Substitutions in a minibinder against a YdhG-like protein

The target is a YdhG-like domain-containing protein from a Bacteroidales bacterium.

Target sequence: MRTFEDICLPYDQKVVSLAKELREFLIEELPNIQEEMDTRQNMAFYSYGKGYKNLISMLSLSKQGVKLGFYKGWDFDDPFKMMKGKGKVHSHIEIKDLSPQTKERIRYFLTQAVASYEKRK

Starting binder sequence: LESDREFEEVVARSGYAEVLRFAHERVIPESRRSYPGLGPPERERALREVEEAFARLRAAAERRPPGPEQRLILRVVRAHRLGAVARLRQ

Co-folded model of the target and the binder:
Amino acid sequence: MRTFEDICLPYDQKVVSLAKELREFLIEELPNIQEEMDTRQNMAFYSYGKGYKNLISMLSLSKQGVKLGFYKGWDFDDPFKMMKGKGKVHSHIEIKDLSPQTKERIRYFLTQAVASYEKRK
Amino acid sequence: LESDREFEEVVARSGYAEVLRFAHERVIPESRRSYPGLGPPERERALREVEEAFARLRAAAERRPPGPEQRLILRVVRAHRLGAVARLRQ
Repeated sequence: MRTFEDICLPYDQKVVSLAKELREFLIEELPNIQEEMDTRQNMAFYSYGKGYKNLISMLSLSKQGVKLGFYKGWDFDDPFKMMKGKGKVHSHIEIKDLSPQTKERIRYFLTQAVASYEKRK
Repeated sequence: LESDREFEEVVARSGYAEVLRFAHERVIPESRRSYPGLGPPERERALREVEEAFARLRAAAERRPPGPEQRLILRVVRAHRLGAVARLRQ
């Protein structure tokens, strides 16, 4: 079984600490969310079931910080100009901290991810 | 926004899924159409209206039974305000 610690192994402790904090935040914000590690892509996947139709979000690490991706997130409303990943099936935001403002902005994208899931399930 | 009045009723009486659906199908699209590009006097009025609507929406959510659903609905209400304010500052 792959663990969250397995996807963190190649990264500095500062980035790993931020990723762990984001993980806890996501689990709190998404009731009954299922977590699955994908070591091929080095990501944690957050879903309400198997397959892409149930996928909500994904977490990955980089040398500079943490990326929080959203399945079909390119179409999300983005008044903060944070969304990246033009032309991809999912887009992401880059997380450098979990200040109260950053948390509120993540919640904004999460509400859209859940709304998108409700439409396609 | 015009949809804010109806949204208040939805927030007061409906489950989280319906609150979320209404926000994304009615409220956010209206905000995207209405708030960008306003001149200074219209922007200042819209900011006041956003804060007034938020106060009513928050109060409606807070009158619900305490618990997980209330907290989720409050998050949607706060997210709506945050998006509206960000759009008005563009």

All structures and binding outcomes described here come from prediction, and none has been measured.

The first mutant, A86L, is a poorer predicted binder than the starting design. Ala86, in the binder's fourth helix, rests against Pro79 and Phe80 in a target loop. With leucine there, the binder has no reliable modelled placement. Although the neighbouring surface is hydrophobic, there is probably too little room for the larger side chain.

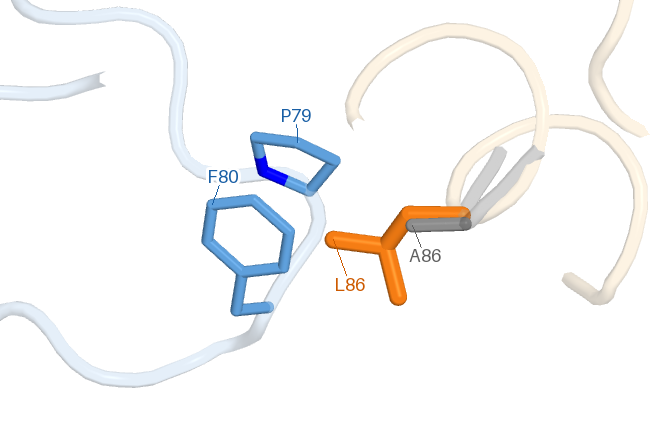
A86L, overlaid on the earlier design's pose near target Pro79 and Phe80, with the old side chain gray, the new one orange and target residues blue. These views use one predicted model apiece and draw its polar contacts as dashes; only those that persist from model to model count as bonds in the text.

Combining L20Y and R32S in the second helix lowers predicted affinity. Binder Leu20 lies against target Thr111, Val114 and Ala115, while binder Arg32 forms a salt bridge with target Asp77. The mutant cannot be positioned with confidence. Tyrosine may crowd the first site and serine gives up the charge pair at the second, but their effects cannot be separated.

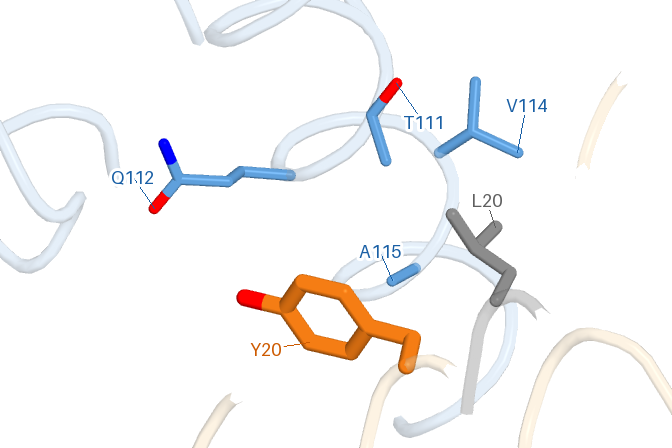
L20Y beside target Thr111, Gln112, Val114 and Ala115.

R32E on its own comes out behind in the prediction, and its binding position is uncertain too. The substitution puts a negative charge where the binder's arginine pairs with target Asp77, so it probably turns an attraction into a repulsion.

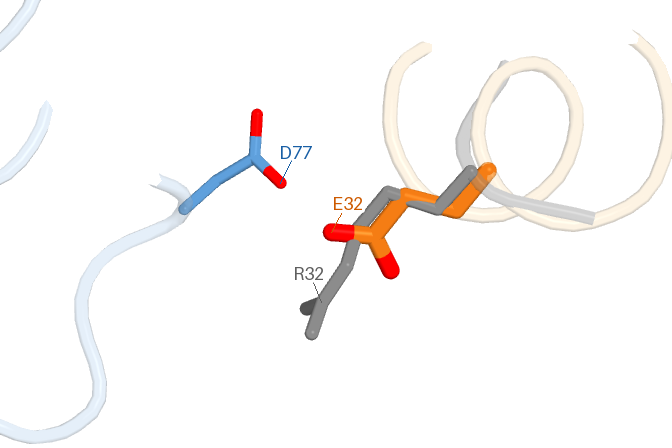
R32E near target Asp77, superimposed on the earlier design's pose.

With I28A, predicted affinity is lower. Ile28, one helical turn from Arg32 in the binder, also leans on target Asp77. The alanine mutant finds no dependable docking position, suggesting that the bulk of isoleucine helps seat this helix against the target loop.

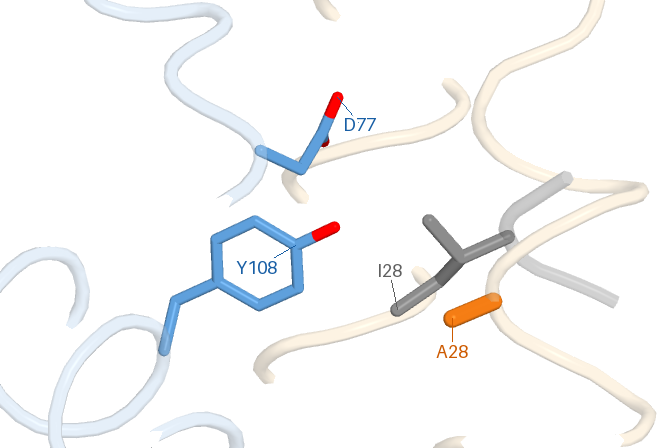
I28A with target Asp77 and Tyr108.

H24N leaves predicted binding about the same. In the binder's second helix, histidine and asparagine both touch target Ala115, so this contact does not appear to need a ring. The starting design remains the current lead.

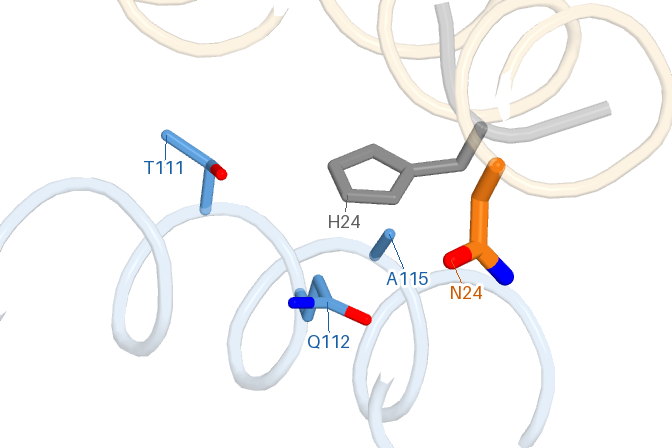
H24N next to target Thr111, Gln112 and Ala115.

The R78E mutant comes out far ahead in the prediction. Arg78, in the binder's fourth helix, has no consistent target contact, and the glutamate replacing it sits near target Glu104, a like-charge pairing that does not explain the gain. Elsewhere, binder Ile28 now reaches target Gln112, binder Ala79 meets target Arg107, and binder His80 meets target Tyr108, while binder Leu82 loses touch with target Phe80. The benefit may therefore come from a shift in how the helices settle. This mutant becomes the current lead.

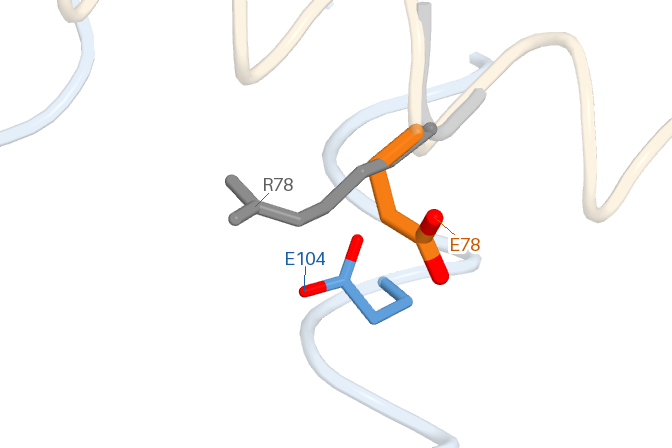
R78E and target Glu104.

Adding H24R gives a poorer predicted binder than the current lead. Arginine keeps the contact with target Ala115 but brings its positive charge close to target Lys119, and binder Ala79 loses contact with target Arg107. Repulsion may contribute in this particular pose.

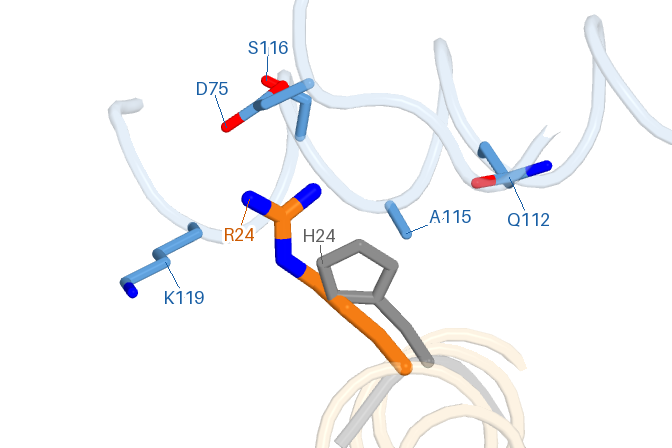
H24R among target Asp75, Gln112, Ala115, Ser116 and Lys119.

Together, L72V and L82I fall behind in the prediction. Both lie in the binder's fourth helix. Leu72 touches target Pro31, which the shorter valine no longer reliably reaches. Ile82 keeps leucine's contact with target Glu104 and adds Phe80, and binder Arg75 gains contact with target Arg107. The lost proline contact could be responsible, as could the weaker helix preference of two beta-branched residues.

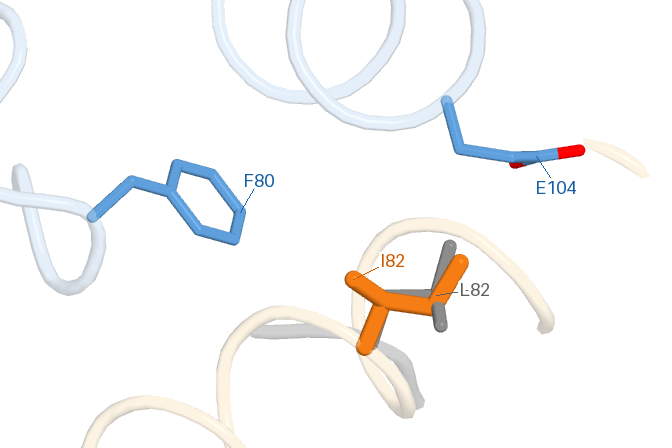
L82I beside target Phe80 and Glu104.

L82A raises predicted affinity greatly. Alanine still touches target Glu104, as leucine does, and new polar contacts appear elsewhere: binder Arg81 forms a salt bridge with Glu104, and binder Arg75 donates a hydrogen bond to the backbone of target Glu28. Trimming a bulky hydrophobic group beside a charged residue plausibly lets the helix fit more closely. The current lead now carries R78E and L82A.

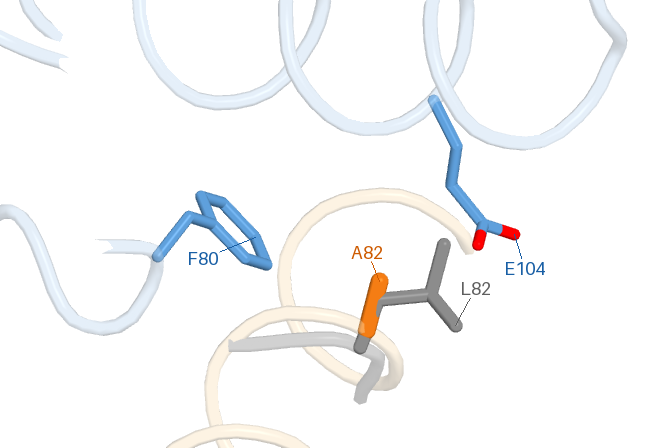
L82A with target Phe80 and Glu104.

The double mutant R75F and Q90N is a much poorer predicted binder. Phenylalanine at binder position 75 lies against target Glu29, Arg107, Leu110 and Thr111, but it cannot make arginine's salt bridge to Glu29 or its hydrogen bond to Glu28. At the binder's C-terminus, asparagine preserves glutamine's hydrogen bond to the backbone of target Pro79, and binder Ile28 gains contact with target Tyr108. The lost arginine bonds are the likelier cause, although neither substitution is tested alone.

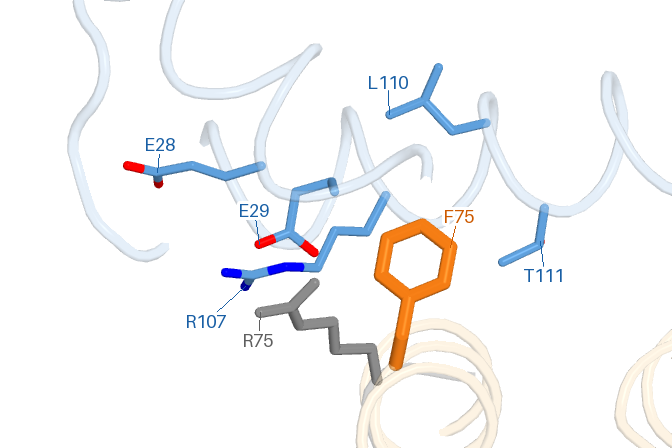
R75F surrounded by target Glu28, Glu29, Arg107, Leu110 and Thr111.

Predicted affinity is far lower with A86N. The binder's asparagine stays against target Phe80 and makes a hydrogen bond to target Arg105, but loses alanine's contact with target Pro79. Leucine and asparagine differ in polarity and both exceed alanine in size, which suggests that this position needs to stay small.

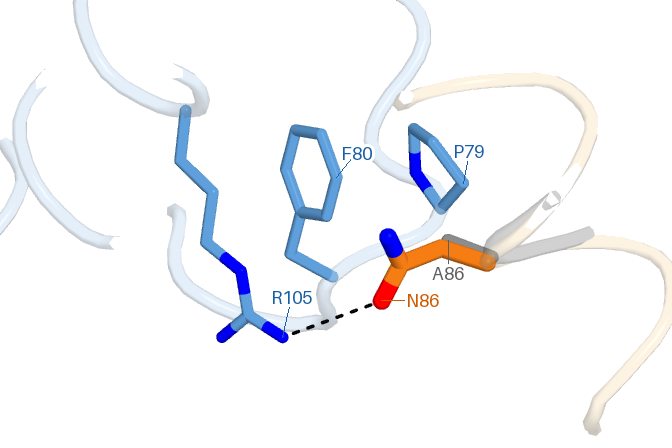
A86N near target Pro79, Phe80 and Arg105.

R32K makes little difference to the prediction, and the current lead is retained. The binder's lysine only grazes target Asp77, where arginine forms a salt bridge. Taken with the glutamate result, this suggests that a suitable charge near Asp77 matters more than the exact geometry of the pair.

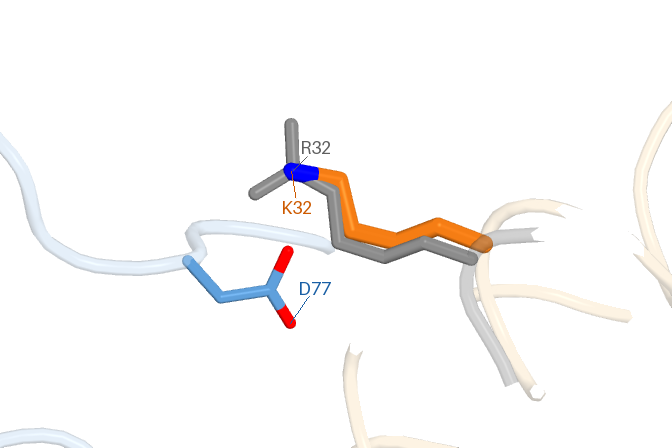
R32K and target Asp77.

L72R with H80Y comes out far behind in the prediction. Both replacements keep their partners, binder Arg72 touching target Pro31 and binder Tyr80 touching target Tyr108, but the salt bridge from binder Arg81 to target Glu104 disappears. A charged group may suit the proline poorly, or the larger ring may displace the helix. The contacts do not settle which.

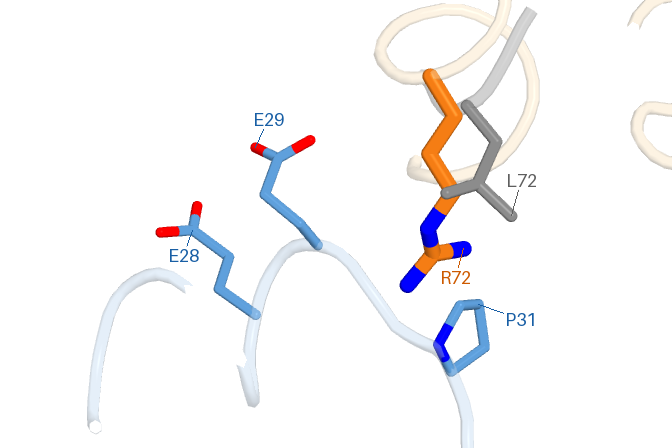
L72R beside target Glu28, Glu29 and Pro31.

Pairing H24R with G83A yields a better predicted binder. Binder Arg24 touches target Ala115, as histidine does, this time without a close approach to target Lys119. Gly83, in the binder's fourth helix, only brushes target Pro79, Phe80 and Tyr108, whereas alanine sits against Tyr108. Its methyl group may fill a small gap and steady the helix. The earlier setback with H24R alone points toward Ala83 as the helpful change, but that test used a different lead, so the credit is uncertain. Both substitutions join the current lead.

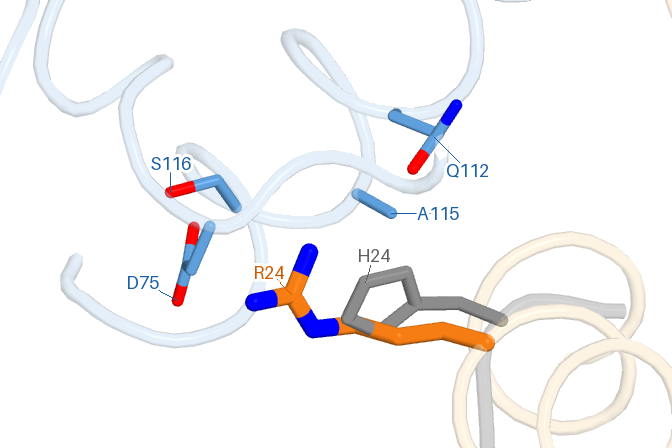
H24R with target Asp75, Gln112, Ala115 and Ser116.

A17P together with L20A sharply lowers predicted affinity and leaves the binder without a well-defined placement. In the current lead, Ala17 touches target Glu118 and Leu20 covers target Thr111, Val114 and Ala115. Proline may distort the second helix, while alanine removes most of a hydrophobic side chain. Either could account for the loss.

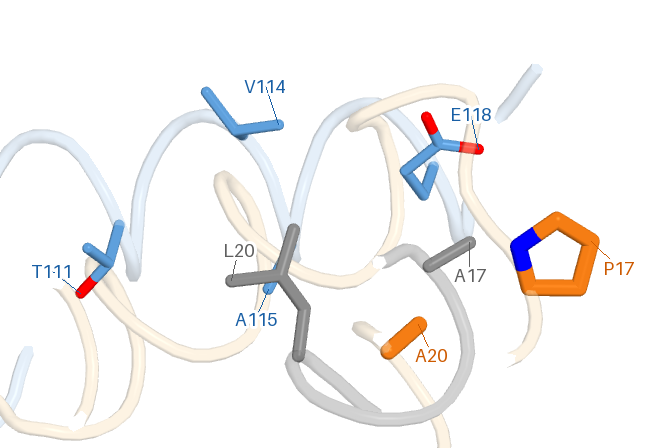
L20A and A17P, overlaid on the earlier design's pose, with target Thr111, Val114, Ala115 and Glu118.

The R81E mutant is a poorer predicted binder. Binder Arg81 no longer holds a consistent target contact in the current lead, and glutamate makes none either. Binder Glu78 ceases to lie close to target Glu104. Direct contacts do not explain the result, though another negative charge near these glutamates may push the surfaces apart.

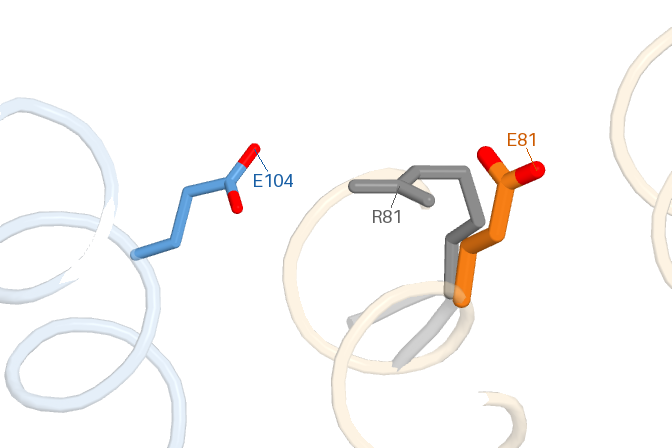
R81E and target Glu104.

P68R falls far behind in the prediction. Pro68, near the start of the binder's fourth helix, has no regular partner on the target, while arginine reaches target Pro31. The added contact offers no explanation for the decline. Proline often suits the first turn of a helix, so its value may lie in shaping the binder itself.

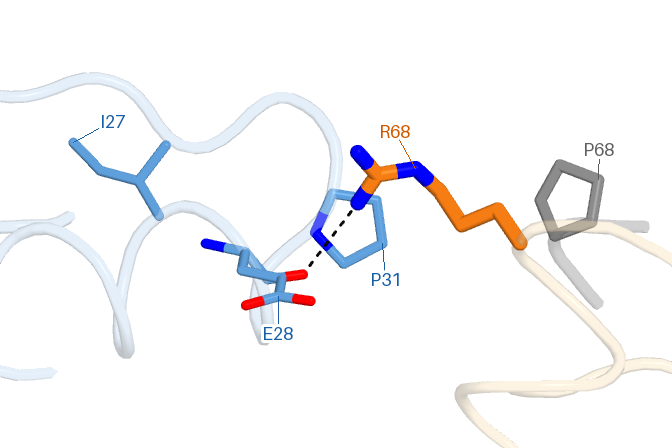
P68R near target Ile27, Glu28 and Pro31.

With L20A and R32K combined, predicted affinity is much lower and no trustworthy binding position emerges. The substitutions alter the binder's hydrophobic contact with target Thr111, Val114 and Ala115 and its salt bridge with target Asp77. Because R32K alone was tolerated in an earlier lead, the loss of Leu20 is the more probable cause.

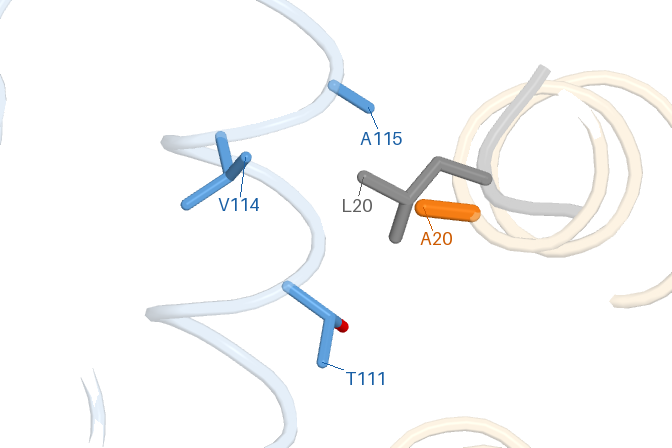
L20A, superimposed on the earlier design's pose, with target Thr111, Val114 and Ala115.

The best design overall carries H24R, R78E, L82A and G83A. It is a far better predicted binder than the starting design, and its interface is modelled with confidence.

Final binder sequence: LESDREFEEVVARSGYAEVLRFARERVIPESRRSYPGLGPPERERALREVEEAFARLRAAAERRPPGPEQRLILRVVEAHRAAAVARLRQ

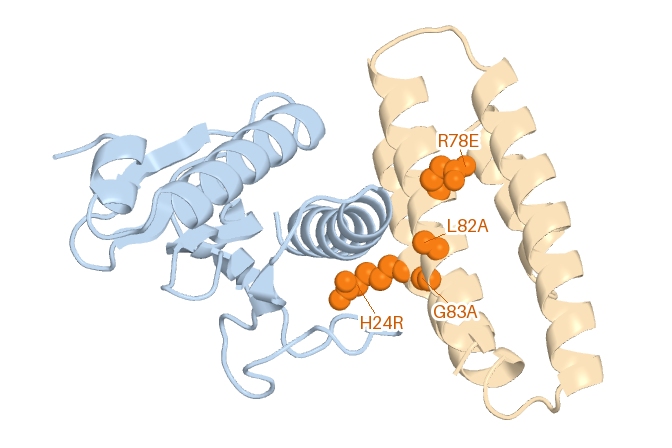
The final complex, with the target pale blue, the binder pale orange and the side chains that differ from the start shown as orange spheres.

Against this target, the predictions favor small residues along the contact face of the binder's fourth helix. Alanines at binder positions 79, 82, 83 and 86 meet a surface formed by target Pro79, Phe80, Glu104, Arg107 and Tyr108. The clearest evidence is at position 82, where alanine is much preferred to leucine, and position 86, where both larger replacements are unfavorable.

Larger hydrophobic side chains are favored at binder Ile28, against target Asp77 and Gln112. They also appear to suit Leu20, against target Thr111, Val114 and Ala115, and Leu72, against target Pro31, although those two positions are changed only in double mutants. Binder position 24 accepts histidine or asparagine, while the predicted value of arginine there seems to depend on the rest of the design.

The favored polar contacts are binder Arg75 with target Glu28 and Glu29, and a positive residue at binder position 32 near target Asp77. The final model also joins binder Arg87 to Asp77 and binder Gln90 to the backbone of target Pro79. Glu78, Arg81 and Pro68 are preferred in the binder for reasons its direct contacts leave unexplained. The predictions argue against acidic residues at binder positions 32 and 81, against shrinking Ile28 or probably Leu20, and against adding bulk where the fourth helix lies close to the target, even when the new side chain offers a hydrogen bond.